# Side chains at the interface of a TnsA domain minibinder

The target is a TnsA endonuclease N-terminal domain-containing protein from Burkholderiaceae.

Target sequence: MNNKYDAGDRVFAGQGKSHRPVRRVVRPTGAAFRGRFPSTKSDRPVSFESLLERDALLLFEFSPGVAAYREQPLFTFYRHGDRMRKYTPDFEVTFVDAGTRLIEVKPDYKLRDTEEVDRLTCLAEHFQRLGTDFQVLSETEIRRSPCLLGNLRL

Starting minibinder: MLDKIEMRLAEKGENIEFRREIAEEIWREIAKVKPEESVNVVIRVLEKHGYNSDVEKVKRVFFQ

This is the structural model for those sequences.
Amino acid sequence: MNNKYDAGDRVFAGQGKSHRPVRRVVRPTGAAFRGRFPSTKSDRPVSFESLLERDALLLFEFSPGVAAYREQPLFTFYRHGDRMRKYTPDFEVTFVDAGTRLIEVKPDYKLRDTEEVDRLTCLAEHFQRLGTDFQVLSETEIRRSPCLLGNLRL
Amino acid sequence: MLDKIEMRLAEKGENIEFRREIAEEIWREIAKVKPEESVNVVIRVLEKHGYNSDVEKVKRVFFQ
């Protein structure tokens, strides 16, 4: 992970180029579907690792209130119980008239899993301490409305 | 290397959100130095990009 595709000369903005030349294999397994979307709101194709993530990014792409978005924007460690765990959000979304928000995309059945909800609560507390806006975006929210603002709480 | 530094920071309550581009630059620069210089690389890259509060977090944990 790393190297020339990150090109230091992309320090400025949206880093169009080939951060990673992507010959990522799309695996037709029942558990995951991977691909890339040629976004007009990103300087490079946006990767997704599930159909739900694909649906989420399409919501960002076609919502007038979203100026930009990208996948896997950062890494951090957070405390979960007595462990420190590494976390990367699914997306970062920049709104036209507001700031940015980190997004975790989650199937509805995972939001009924007590252990997963506990983990997401720890993440929410972590980002609150850092002053970073963080939202879990559910499968129901992603698929219920064509309007992103109706699905995202501002 | 970077994961270990980040975990140590988090354990001390000095969390940093490493932007992916910044983390990738740090990885490249760490590969060019001896392991004991890794923290100095992190500081240098964070300073270069204006992450001054994060620089202070690293200094508090590793150079107090």

Every structure and outcome described here comes from computation, with nothing measured in a laboratory.

## The first helix and the loop that follows it

Trial 1 makes E6K+R19K in the template, meaning the best design so far, which for now is the starting sequence. Against the template, this variant loses heavily on predicted affinity. Binder Glu6 lies against target Phe75, Thr76 and Phe77 and hydrogen-bonds to the Phe77 backbone, while binder Arg19 forms a salt bridge with target Glu92. One lysine reverses a charge, and the other keeps a charge but alters its reach. The variant has no reliable modelled placement, and the effects of the two mutations cannot be separated.

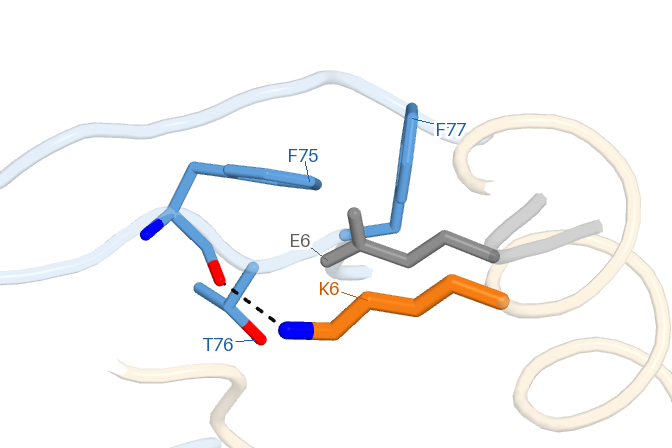
E6K beside target Phe75, Thr76 and Phe77, with the old side chain in gray, the new one in orange and target residues in blue. Throughout, dashed lines are the polar contacts of just the one model drawn; a bond that most other predictions lack is treated as absent in the text.

Trial 2 compares M7W+E11W+N15L with the template, and the prediction comes out far worse. Binder Met7 rests on target Phe77, and binder Glu11 only grazes target Met84. In the binder's loop, Asn15 hydrogen-bonds to the backbone of target Phe77 and touches target His126 and Leu130. Two tryptophans may crowd the surface, and a leucine side chain cannot hydrogen-bond, but the new complex is too uncertain to confirm either idea.

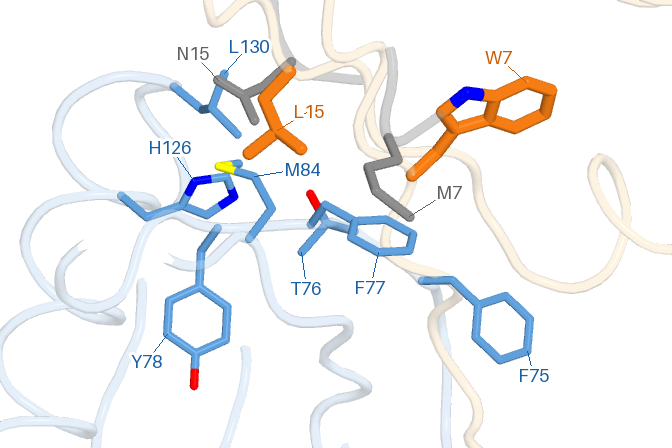
M7W and N15L, overlaid on the template's pose, near target Phe77, Met84, His126 and Leu130.

Trial 3, D3K+F18Y+E24K, is expected to give a much poorer binder. Binder Asp3 forms a salt bridge with target Lys86, so a lysine here could turn attraction into repulsion. Binder Phe18 bonds to target Phe75 backbone to backbone, as tyrosine also could, and binder Glu24 has no lasting contact. The reversal at position 3 is thus a plausible cause, though it is not isolated and the variant's position is unresolved.

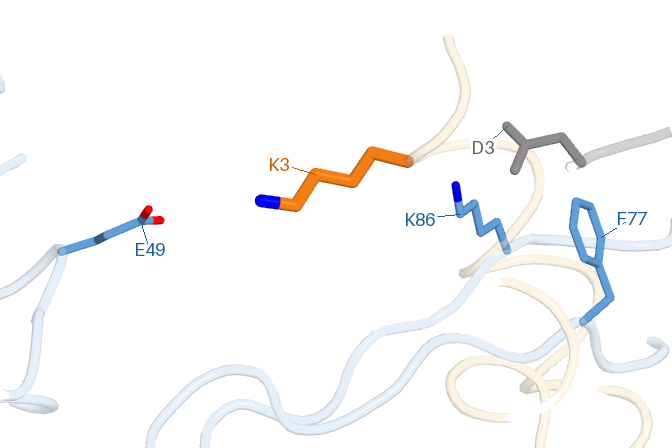
D3K, overlaid on the template's pose, with target Glu49, Phe77 and Lys86.

In trial 4, the I16E mutation severely compromises predicted affinity for the target. Binder Ile16 only brushes target Phe75 and Thr76, and the glutamate variant finds no dependable fit, so the contacts do not explain so large a loss. Perhaps the branched, nonpolar side chain helps shape the loop, or a charge is poorly accommodated here.

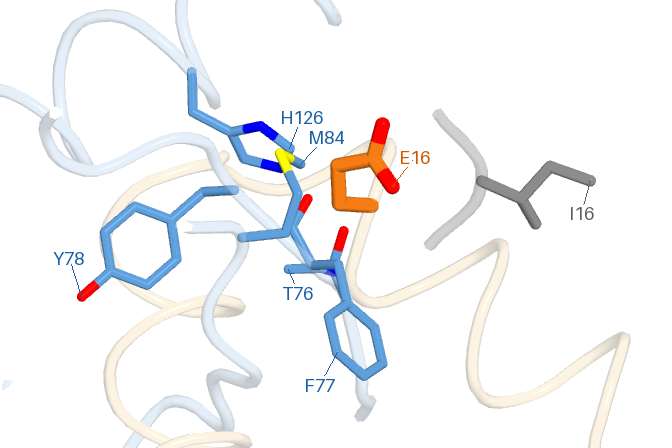
I16E, overlaid on the template's pose, near target Thr76, Phe77 and Tyr78.

Trial 5 tests D3G, and the computed consequence is weakened binding. Glycine removes the side chain that packs against target Lys86 and pairs with its charge. It also tends to loosen a helix. Either effect could contribute, and the model no longer places the binder with confidence.

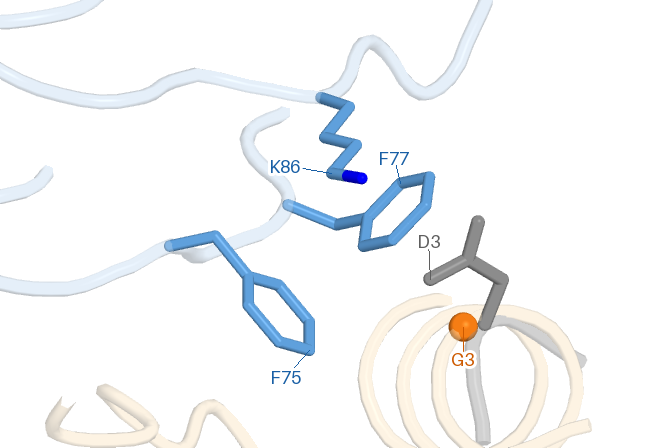
D3G with target Phe75, Phe77 and Lys86.

In trial 6, the E11F+F18M variant falls far behind the template on predicted affinity. The old contacts offer little explanation: binder Glu11 hardly reaches target Met84, and the bond from binder Phe18 to target Phe75 uses backbone atoms that methionine also has. The lost ring may support the loop, or the added ring may get in the way, but there is no trustworthy new complex to check.

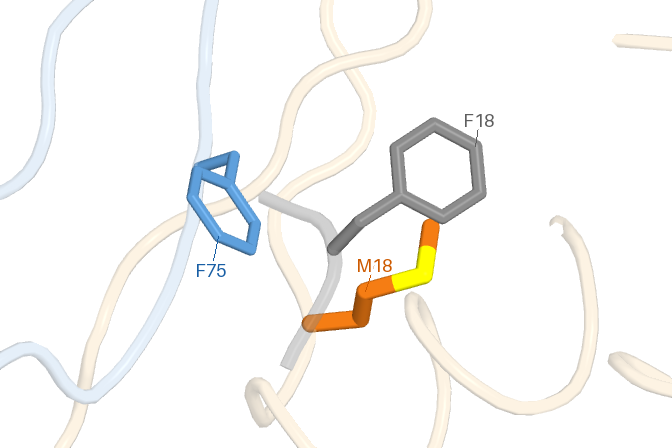
F18M, overlaid on the template's pose, beside target Phe75.

## Charged residues where the loop meets the second helix

Trial 7 sets M7E+E17A+R19P against the template, and the prediction is worse. Binder position 7 gains a charge where methionine lay on target Phe77. Binder Glu17, which touches target Leu74, Leu130 and Thr132 and hydrogen-bonds to the last, is cut back to a methyl group. Proline at binder position 19 cannot keep the salt bridge to target Glu92. Any of these could account for the loss, and the variant's own contacts remain uncertain.

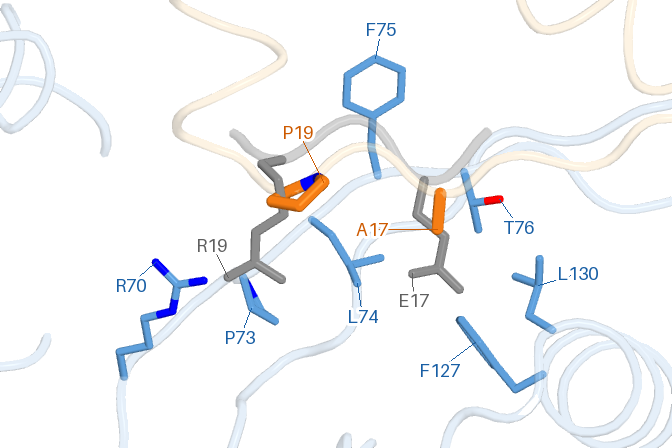
E17A and R19P among target Arg70, Leu74, Phe127 and Leu130.

Trial 8, R20E+R28K, is predicted to make a far weaker binder. Binder Arg20 hydrogen-bonds to the backbone of target Gln72, and its own backbone pairs with that of target Pro73. Glutamate cannot stand in for arginine as a side-chain donor. Since binder Arg28 has no persistent contact and keeps its charge, R20E is the likelier cause, although the mutations come together and yield no convincing arrangement.

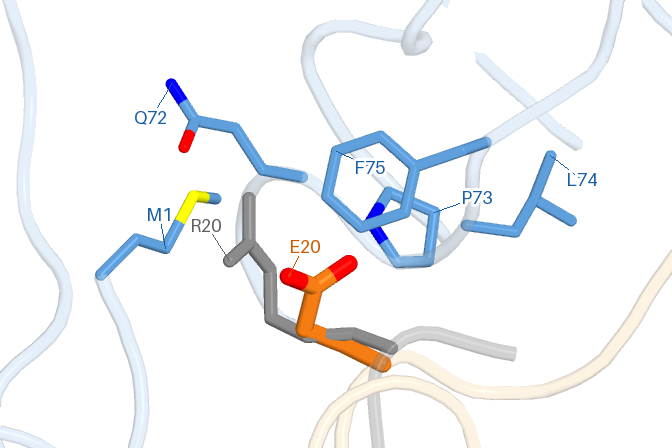
R20E, overlaid on the template's pose, near target Gln72, Pro73, Leu74 and Phe75.

## Helix positions facing target Phe75 and Phe77

In trial 9, the M7I mutation lowers modelled affinity for the target. Binder Met7 lays a long, flexible side chain against target Phe77. Isoleucine is also hydrophobic, but it is shorter and branches next to the backbone. The variant cannot be positioned reliably, yet the result suggests that shape matters here as well as nonpolar character.

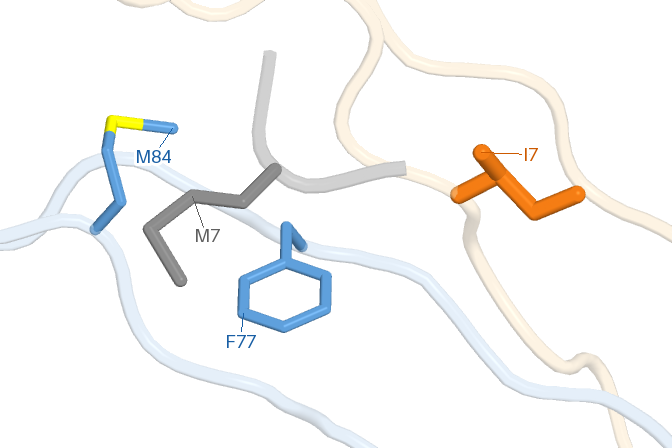
M7I, overlaid on the template's pose, with target Phe77 and Met84.

Trial 10 makes E6D, with the consequence that predicted binding is roughly preserved. Binder Asp6 still touches target Phe75 and Phe77, but gives up glutamate's contact with target Thr76 and its hydrogen bond to the Phe77 backbone. Those two interactions therefore appear dispensable. A tie leaves the template as it is.

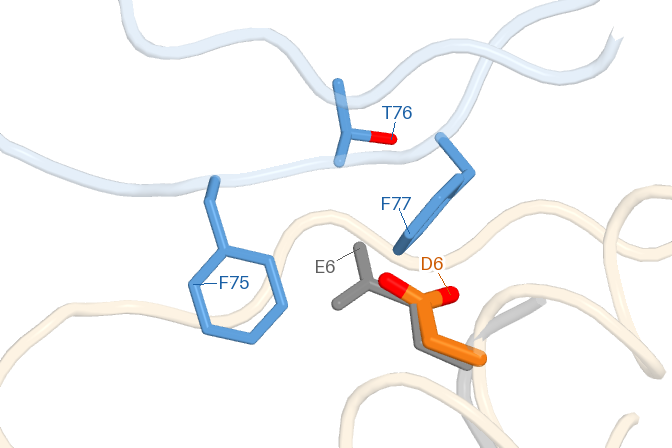
E6D against target Phe75, Thr76 and Phe77.

In trial 11, the A23I variant about ties with the template on computed affinity. In the binder's second helix, alanine and isoleucine both rest against target Phe75. There seems to be room for the larger side chain, but it finds no new partner, and the template keeps Ala23.

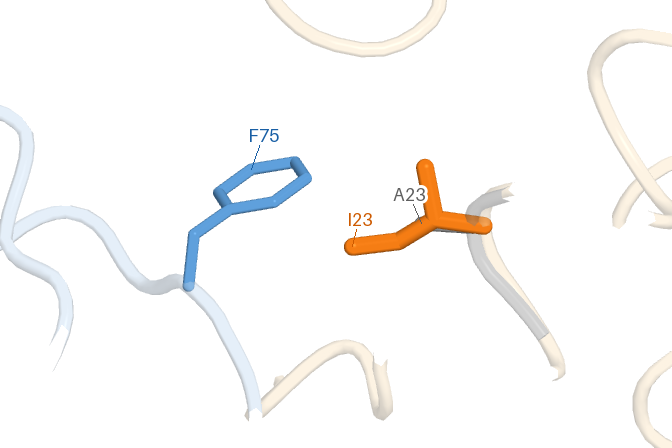
A23I beside target Phe75.

## The loop and its neighbours across the interface

Trial 12 compares N15P with the template, and the prediction is far better. Binder Pro15 keeps the contact with target His126 while losing asparagine's contact with target Leu130 and its hydrogen bond to the backbone of target Phe77. Elsewhere, binder Glu11 now settles against target Met84. These contacts alone hardly explain the size of the gain. Proline restricts the backbone and may hold the loop in a shape suited to the target, which could be worth more than a hydrogen bond. N15P enters the template.

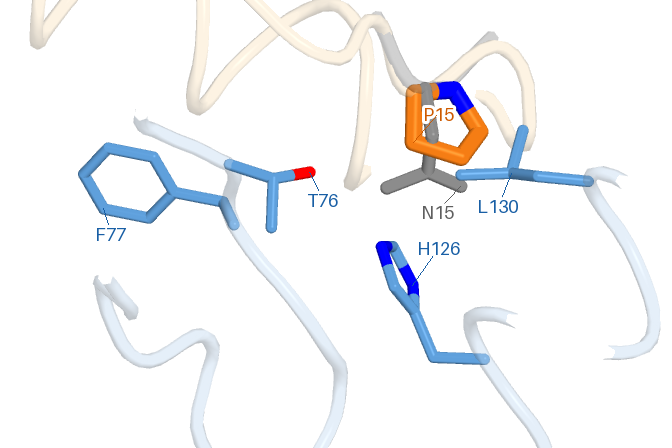
N15P with target Thr76, Phe77, His126 and Leu130.

Trial 13, E17D, is expected to bind much less well than this new template. Binder Glu17 reaches along target Leu74, Phe127 and Leu130 to hydrogen-bond with target Thr132. Aspartate keeps only Leu74 from that set and bonds instead to target Thr76 and His126, and the binder shifts on the target. The charge is unchanged, so length is the likely issue: glutamate's extra methylene both adds nonpolar surface and carries the carboxylate farther.

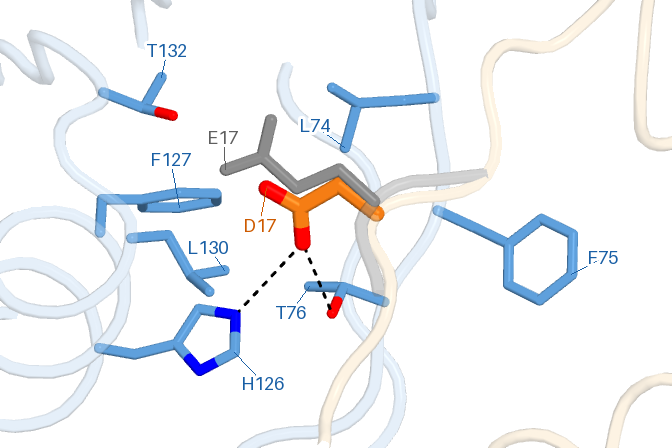
E17D among target Leu74, Thr76, His126, Phe127, Leu130 and Thr132.

In trial 14, the E6F+E17V mutations reduce predicted affinity for the target. Binder Phe6 still meets target Phe75 and Phe77, without the hydrogen bond to the latter's backbone. Binder Val17 touches target Leu74 but no longer reaches Phe127, Leu130 or Thr132. This fits a need for length at position 17, though the mutation at position 6 prevents a clean assignment.

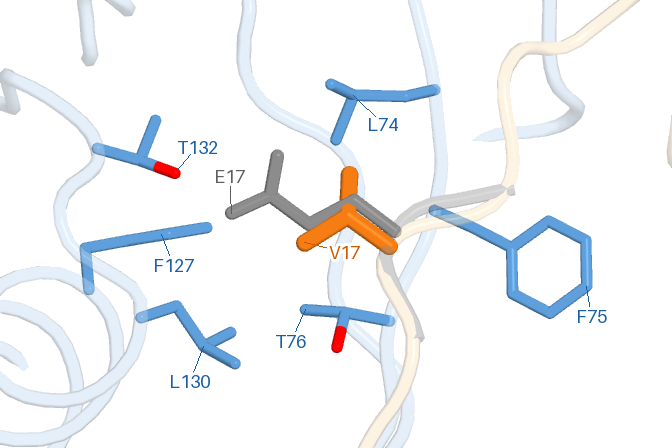
E17V with target Leu74, Phe127, Leu130 and Thr132.

Trial 15 combines D3E+R19I+R20Y, and the modelled consequence is greatly weakened binding. In the template, binder Asp3 pairs with target Lys86 and also contacts target Asn2 and Phe77. Binder Arg19 pairs with target Glu92, and binder Arg20 hydrogen-bonds to the backbone of target Glu71 and Gln72. Both arginines lie near the like charge of target Arg70, but any relief from removing them seems to be outweighed. With no settled structure for the variant, the loss cannot be divided among its mutations.

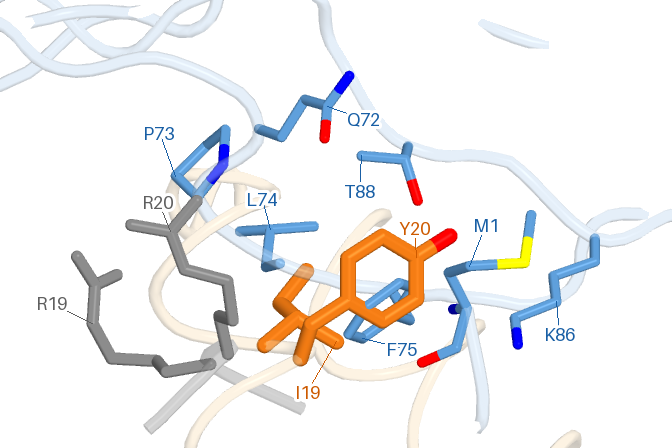
R19I and R20Y, overlaid on the template's pose, near target Gln72, Pro73, Leu74 and Phe75.

## The helices over the target's strands

In trial 16, the E6Q+W27R+Y51L variant beats the template on predicted affinity. Binder Gln6 stays on target Phe75 and Phe77 and adds Thr76, while the hydrogen bond to the Phe77 backbone disappears. Binder Trp27 had touched target Met1, whereas Arg27 sits near the positive charge of target Lys86. Binder position 51 makes no consistent contact in either form. A neutral side chain may suit the aromatic surface under position 6, but the contacts do not clearly explain the gain. All three mutations are carried forward, with none individually credited.

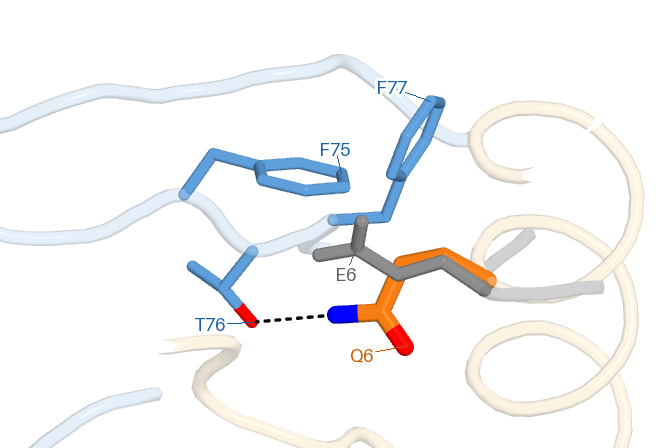
E6Q against target Phe75, Thr76 and Phe77.

Trial 17 weighs Q6A+A10L against the updated template, and the prediction improves greatly. Binder Ala6 loses target Thr76 but still touches Phe75 and Phe77. One helical turn away, binder Ala10 reached only target Phe77, whereas Leu10 also covers Tyr78, Arg79 and Met84. Broader nonpolar packing is a reasonable explanation, though alanine at position 6 may also help by favoring the helix or making room. Both mutations are kept.

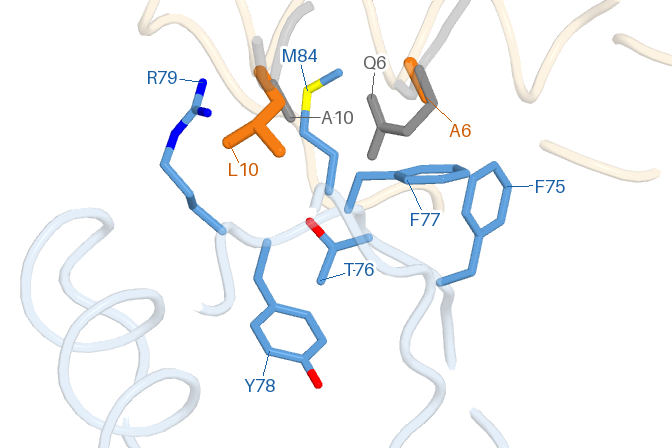
Q6A and A10L over target Phe75, Phe77, Tyr78, Arg79 and Met84.

## The interface as a whole

The best design overall carries E6A+A10L+N15P+W27R+Y51L relative to the start, and it is predicted to bind far better, with a confidently modelled interface.

Final sequence: MLDKIAMRLLEKGEPIEFRREIAEEIRREIAKVKPEESVNVVIRVLEKHGLNSDVEKVKRVFFQ

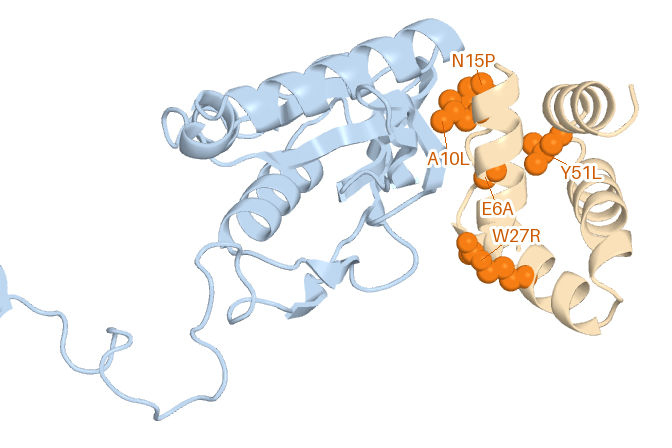
The final complex, with the target in pale blue, the binder in pale orange and side chains that differ from the start as orange spheres.

The predictions favor a largely nonpolar helix face over target Phe75, Phe77 and Met84. On the binder, that means flexible Met7 and the pairing of small Ala6 with larger Leu10, flanked by Asp3 to meet target Lys86. Binder position 6 does not appear to need a side-chain hydrogen bond, and position 23 accepts either alanine or isoleucine.

In and just after the binder's loop, they favor proline at 15, isoleucine over glutamate at 16, and a glutamate at 17 long enough to reach target Thr132. The best design also keeps the backbone bonds from binder Phe18 and Arg20 to target Phe75 and Pro73, the side-chain bonds from Arg20 to the target's backbone, and the salt bridges from binder Arg19 and Glu21 to target Glu92 and Arg70. Evidence for binder positions 18 to 20 comes only from combined mutations, and Glu21 is untested.

The predictions disfavor glycine at binder position 3, isoleucine at 7, an acid at 16 and a shorter side chain at 17. Less directly, they also argue against lysine at 3 or 6 and against replacing the arginines at 19 and 20.